# Shaping a Minibinder for an Archaeal Peroxiredoxin

A cysteine near the start of a helix marks this site on an archaeal thioredoxin-dependent peroxiredoxin, an enzyme that reduces peroxides. The binder is a three-helix protein of 65 residues. All structures and binding outcomes here come from computation, and none has been measured.

Target sequence: MASLLAPGTVAPDFTARDQDGNPVRLEDLRGRPVVLYFYPADDTPGCTREACAFRDRIEAFRSAGALVFGVSTQDEASHREFRDKYALNFPLLADPTKELSRRYNALGLLGVAKRVTYVIGPEGTIRAAFQKVDPKAHEREALRAVAAIQGGTP

Starting binder: SEQELREFRERVSQMSKQEVLDGLMEDIETAYQEGETEEEKAEAVARVIRLFRKHARIAFKKLNQ

Predicted complex (target, then binder):
Amino acid sequence: MASLLAPGTVAPDFTARDQDGNPVRLEDLRGRPVVLYFYPADDTPGCTREACAFRDRIEAFRSAGALVFGVSTQDEASHREFRDKYALNFPLLADPTKELSRRYNALGLLGVAKRVTYVIGPEGTIRAAFQKVDPKAHEREALRAVAAIQGGTP
Amino acid sequence: SEQELREFRERVSQMSKQEVLDGLMEDIETAYQEGETEEEKAEAVARVIRLFRKHARIAFKKLNQ
Repeated sequence: MASLLAPGTVAPDFTARDQDGNPVRLEDLRGRPVVLYFYPADDTPGCTREACAFRDRIEAFRSAGALVFGVSTQDEASHREFRDKYALNFPLLADPTKELSRRYNALGLLGVAKRVTYVIGPEGTIRAAFQKVDPKAHEREALRAVAAIQGGTP
Repeated sequence: SEQELREFRERVSQMSKQEVLDGLMEDIETAYQEGETEEEKAEAVARVIRLFRKHARIAFKKLNQ
């Protein structure tokens, strides 16, 4: 199994649709930090805790100019239901072909996404990558990395 | 599903047995982290093991001959 993409690597481009069918293309997000977190499945206890942590802190990410996206290999309808059930306030990207997960070395043996989080800088390179962190800790580590990108605000 | 079995077979056809075992252990660890209670952890891991056994029985039948 491949290692996480290293900091400094150009983030693989992608186009994926969110839970409402809206296309999201990484190249169009230049100028802003991007948190791209992969999770195994909608509406499981760990994935729910992780998504809720990002939801509860979304204003901190927005204040830092960052965008947050969750990714799993389930489809748009599953993501829409998950979004609605927990009042999630950031896009969930559908990856049913598994190509996005594969490009980020986030695809597990059995075809579900691993729990990994990437922070992509506004220039389009990987600035941080995490795996094997408590589901509730991914939000904190991502926000810390985003803050480091913003650096010395007065 | 039949599509998931085909995709699994394609993935493992390019892997050594050790690489498959390493991938399985990673999937188990991910599932274990899904649960917060002992019961949730056990169920999540059991699902991964059952799915792997189903897929592996088919995928590795030829390799053990």

Initially, binder helix 2 runs from the target's Leu109–Leu110 loop toward its Cys47 and Arg115, while helices 1 and 3 flank the leucines. Each mutant is compared with the template, the best design so far. Substitutions always belong to the binder.

## 1. R47K and H55K

This mutant comes out ahead in the prediction and becomes the template. In helix 3, His55 only grazes target Leu110, whereas the longer Lys55 donates a hydrogen bond to its backbone. Binder position 47 has no steady contact either way, so Lys55 is the likelier contributor.

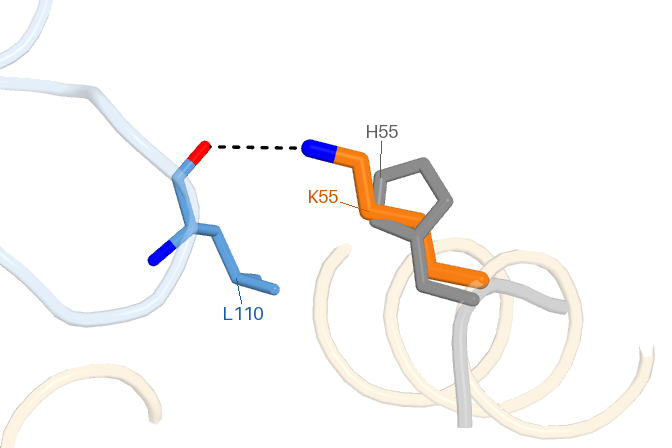
H55K beside target Leu110, with the old side chain gray, the new one orange and target residues blue. Dashes in these pictures mark polar contacts in a single prediction; the text follows the consensus of the predictions, so the two can differ.

## 2. T30W and E34Q

The pair is predicted to weaken binding and is dropped. No reliable pose emerges. In the template, Thr30 rests on target Pro40, while Glu34 bonds to target Thr44, Gly46 and Cys47 and pairs with Arg115. Tryptophan's bulk or the missing charge could be responsible.

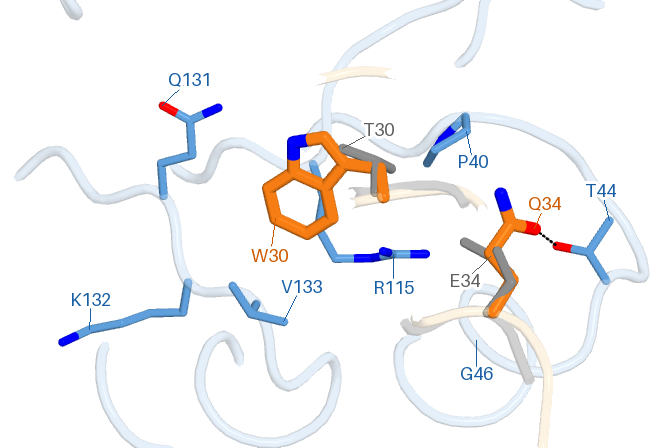
E34Q and T30W near target Pro40, Thr44, Gly46 and Arg115.

## 3. V12Y and D27W

Computed binding goes down sharply, and the template stays. Val12 only brushes target Leu109, but Asp27 hydrogen-bonds to the backbone of Leu109 and Leu110. Tryptophan cannot replace a carboxylate as an acceptor, a plausible cause, although the mutant's placement is too uncertain to tell.

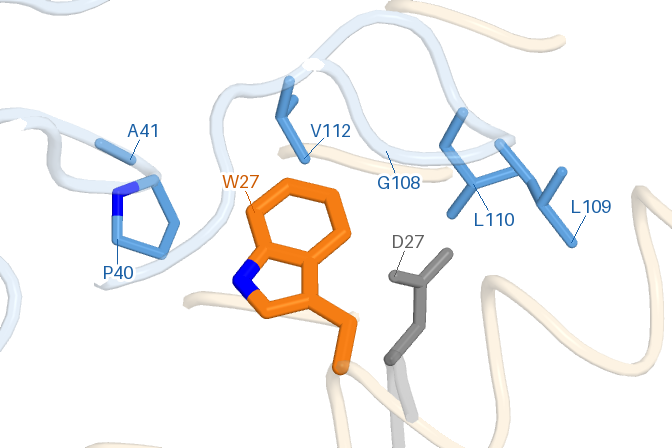
D27W beside target Gly108, Leu109 and Leu110.

## 4. D27E and E34D

The calculation favors this mutant, and both substitutions are kept. Glu27 preserves the backbone bonds and packs against target Gly108 and Leu110. Asp34 retains the glutamate's polar bonds, adds packing on target Pro45 and takes over from binder Gln33 a backbone bond to target Arg49. The shorter acid may seat helix 2 more snugly against the cysteine's helix, whose exposed backbone amides suit a negative charge.

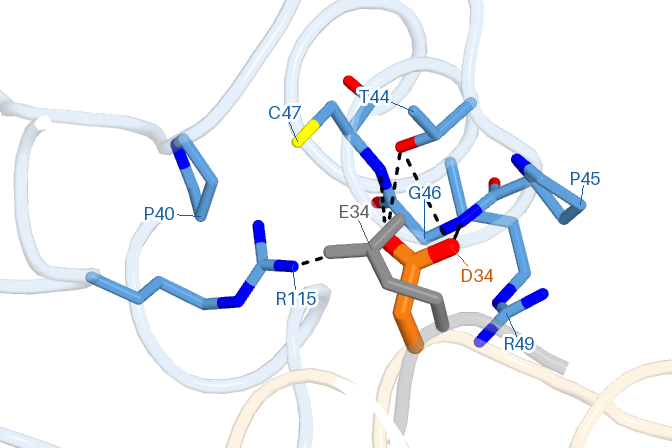
E34D among target Thr44, Pro45, Gly46, Cys47, Arg49 and Arg115.

## 5. D34Q and L51Q

The mutant is predicted to bind worse and is set aside. Of the aspartate's network, neutral Gln34 keeps only the main-chain bond to target Gly46; the Arg115 salt bridge is gone. Gln51 also gives up leucine's packing on target Leu110. Either loss could matter.

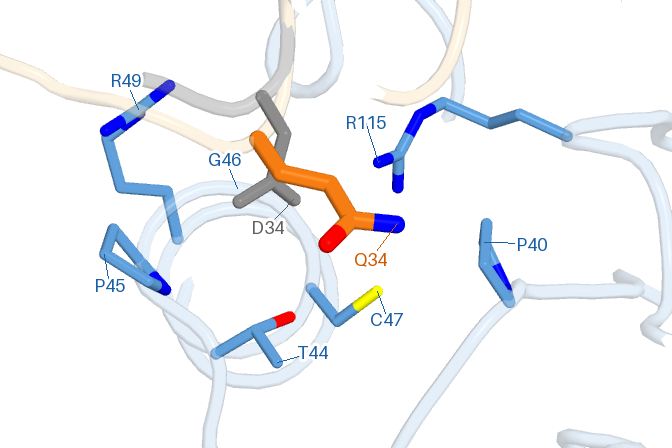
D34Q near target Thr44, Gly46, Cys47 and Arg115.

## 6. E19V and E26G

These substitutions come out far behind in the prediction and are discarded. Glu19 hardly meets target Met1, whereas Glu26 pairs with target Lys114 and bonds to Gln131. Glycine removes that side chain and tends to destabilize helices, which may explain why the model finds no dependable pose.

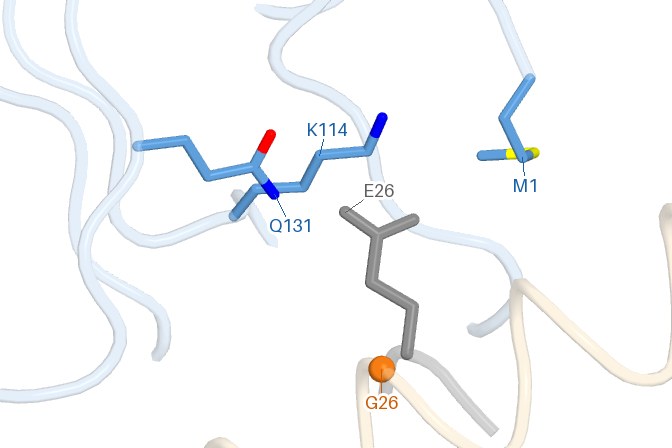
E26G near target Met1, Lys114 and Gln131.

## 7. V20F and L51Y

The calculation disfavors the pair, so the template stands. Phe20 reaches target Leu110, but Tyr51 loses steady contact and the binder shifts. Binder Phe8 and Arg11 lose their interactions with target Leu109, and Arg11 approaches the like-charged target Lys98. The new packing apparently fails to repay the displacement.

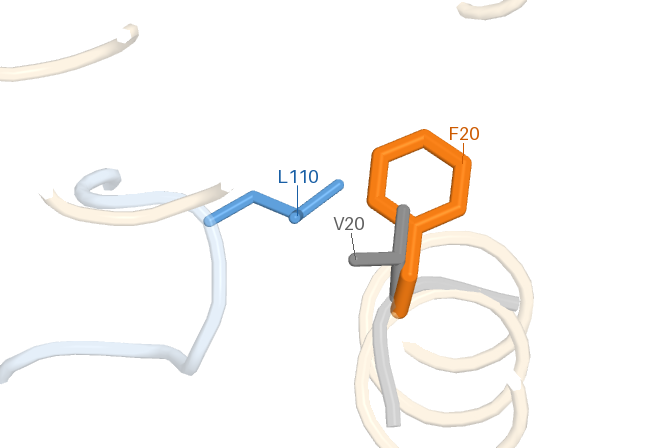
V20F beside target Leu110, with the old binder laid onto the new pose.

## 8. E27D and V48F

Computed binding goes up substantially, giving a new template. Val48 scarcely reaches target Leu110, but the larger Phe48 packs against it. Binder Lys55 also settles on Leu110, and Phe52 on target Val112, although Leu51 loses its packing. The restored Asp27 keeps the backbone bonds. A better-filled hydrophobic cradle is a reasonable explanation, but the shorter acid may contribute too.

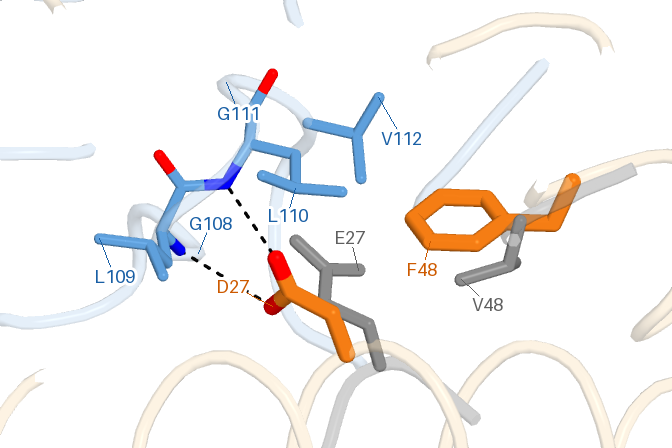
E27D and V48F along the target loop from Gly108 to Val112.

## 9. R11M and T30Q

This mutant is predicted to bind much worse and is not kept. Met11 packs on target Leu109, which Arg11 only skims. Gln30 retains threonine's contact with target Pro40, adds packing on Lys114 and bonds to the backbone of Ala113 and Arg115. However, binder Asp27 loses its loop packing and its bond to target Leu110, perhaps outweighing those gains.

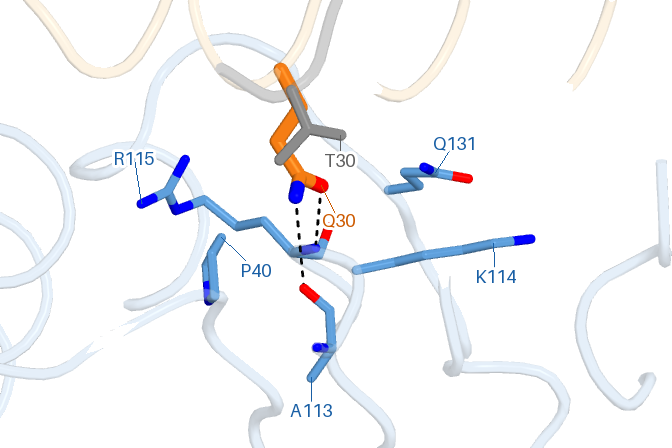
T30Q among target Pro40, Ala113, Lys114 and Arg115.

## 10. F48I and K55F

The pair falls behind in the prediction and is dropped. Both new residues still pack on target Leu110, but Ile48 offers less surface than phenylalanine, and Phe55 cannot donate lysine's hydrogen bond. Hydrophobic character alone seems insufficient here.

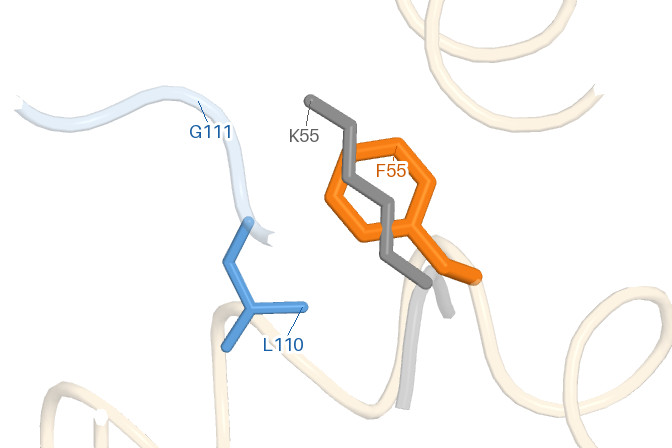
K55F beside target Leu110 and Gly111.

## 11. R6K and T30E

The calculation strongly disfavors this mutant, leaving the template in place. Binder position 6 has no steady contact before or after. Glu30 trades packing on target Pro40 for a salt bridge with Arg115, while binder Asp27 and Phe8 lose packing on the leucine loop. Since Asp34 already pairs with that arginine, another acid may crowd it.

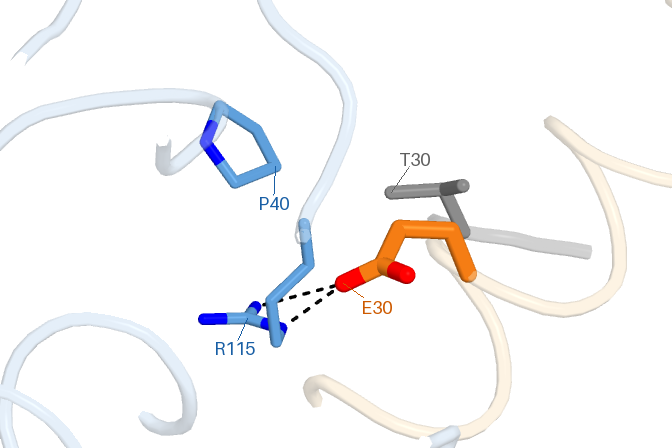
T30E near target Pro40 and Arg115.

## 12. D27S and G35Q

Predicted binding drops steeply, and neither substitution is retained. Short, uncharged Ser27 makes only glancing contact with the target's leucine loop and loses the backbone bonds. Gln35, in the turn after helix 2, bonds to the backbone of target Gly46, but neighboring Asp34 loses contacts with target Thr44, Pro45 and Gly46. Both acidic anchors appear disturbed.

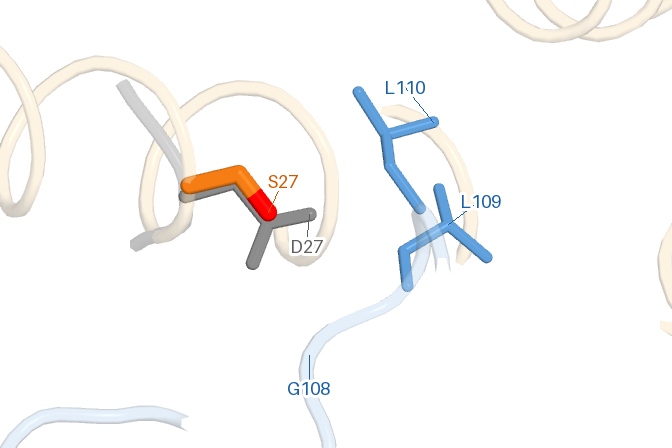
D27S beside target Gly108, Leu109 and Leu110.

## 13. E26D and F52Q

Computed binding is essentially unchanged, and so is the template. Asp26 keeps contact with target Met1 but no longer reaches Lys114 or Gln131. Gln52 stays on target Leu110 but leaves Val112, and binder Lys55 loses its backbone bond. The contacts do not explain why these losses cost so little.

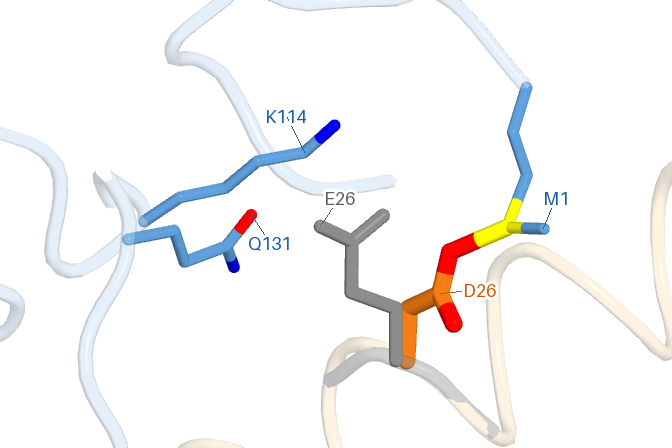
E26D near target Met1, Lys114 and Gln131.

## 14. D27E and E36M

The pair is predicted to weaken binding severely and is discarded. The model cannot place this binder with confidence. Methionine removes the charge that pairs Glu36 with target Arg49. Glutamate at 27 was compatible with the loop in mutant 4, which casts suspicion on Met36, although the longer acid may fit poorly now that Phe48 is present.

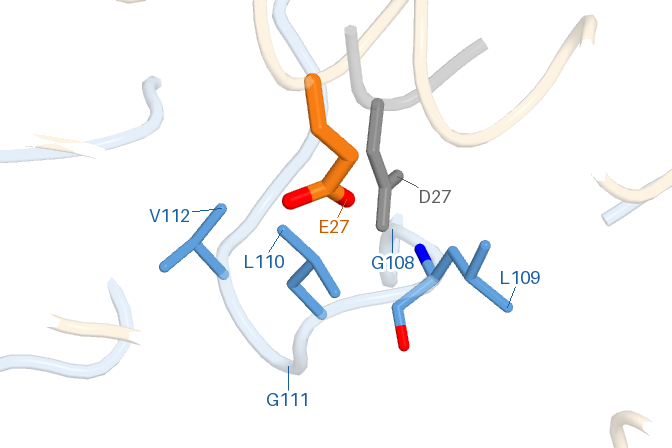
D27E along the target loop from Gly108 to Val112.

## 15. T30E and D34L

This mutant comes out well behind in the prediction, and the template holds. Leu34 packs on target Pro40 and Thr44 but has no side-chain oxygens to sustain aspartate's polar network. Glu30 leaves Pro40 and bonds to target Gln131 and the Arg115 backbone, evidently without compensating.

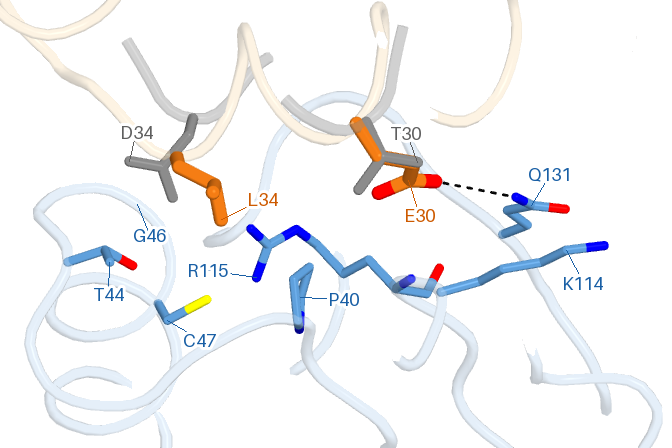
D34L and T30E near target Pro40, Thr44, Cys47, Arg115 and Gln131.

## 16. E36Y and K55F

The calculation disfavors these substitutions, and they are set aside. Tyr36 packs on target Arg49 and Pro135 and bonds to Asp134, but forfeits the Arg49 salt bridge. Phe55 again lacks the bond to target Leu110. The aromatic rings may be poor substitutes for these polar pairings.

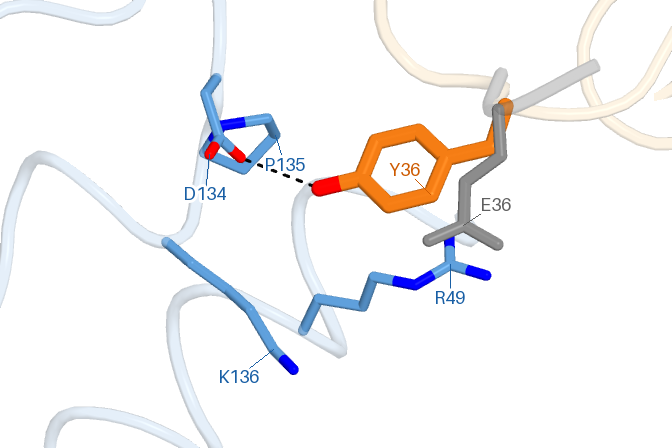
E36Y among target Arg49, Asp134 and Pro135.

## 17. T30Q and A56I

The mutant is predicted to bind better and becomes the template. Ile56 packs on target Leu110, which alanine hardly reaches. Gln30 makes the same contacts as in mutant 9, but here Asp27 keeps its backbone bonds. The contrast suggests that glutamine's value depends on its companion substitution; neither Gln30 nor Ile56 is tested alone.

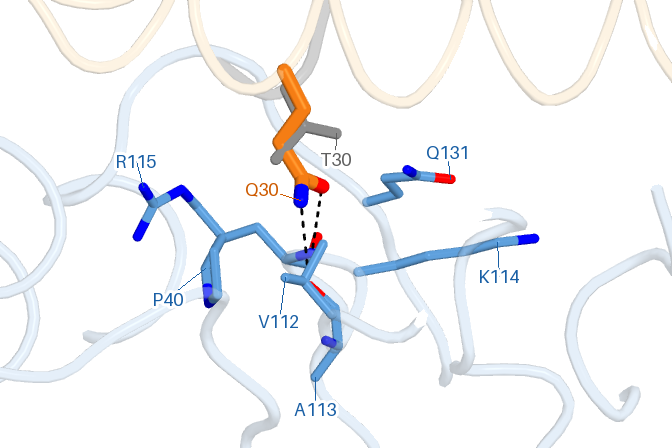
T30Q among target Pro40, Ala113, Lys114 and Arg115.

## The resulting design

Mutant 17 is the best overall, with a confidently modelled interface and much stronger predicted binding than the starting binder. It carries T30Q, E34D, R47K, V48F, H55K and A56I.

Final binder: SEQELREFRERVSQMSKQEVLDGLMEDIEQAYQDGETEEEKAEAVAKFIRLFRKKIRIAFKKLNQ

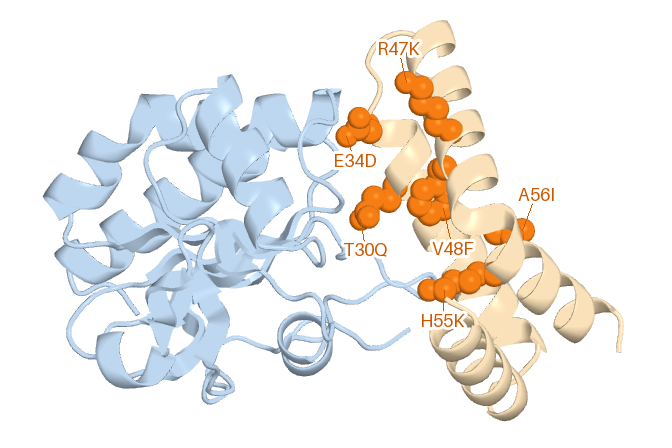
The final complex, with the target pale blue, the binder pale orange and side chains that differ from the start as orange spheres.

## What the target wants

The predictions favor two acidic anchors on binder helix 2. Asp34 engages the start of the target's Cys47 helix, Thr44 and Arg115, while Asp27 holds the backbone of target Leu109 and Leu110. Glutamate can make similar bonds at either position, but the best design uses aspartate.

They also favor a hydrophobic cradle around target Leu110, built from binder Phe8, Leu24, Phe48, Phe52 and Ile56, with Lys55 supplying a hydrogen-bond donor. Binder Glu36 complements target Arg49, and neutral Gln30 can reach the target backbone provided Asp27 stays seated. Binder Glu26 and Phe52 appear more negotiable.

Because substitutions come in pairs, individual effects remain inferences. Still, the predictions argue against uncharged residues at binder positions 27, 34 and 36, glutamate or tryptophan at 30, glycine at 26, phenylalanine at 55, and bulk that shifts the pose. New contacts tend to be favored only when both anchors stay in place.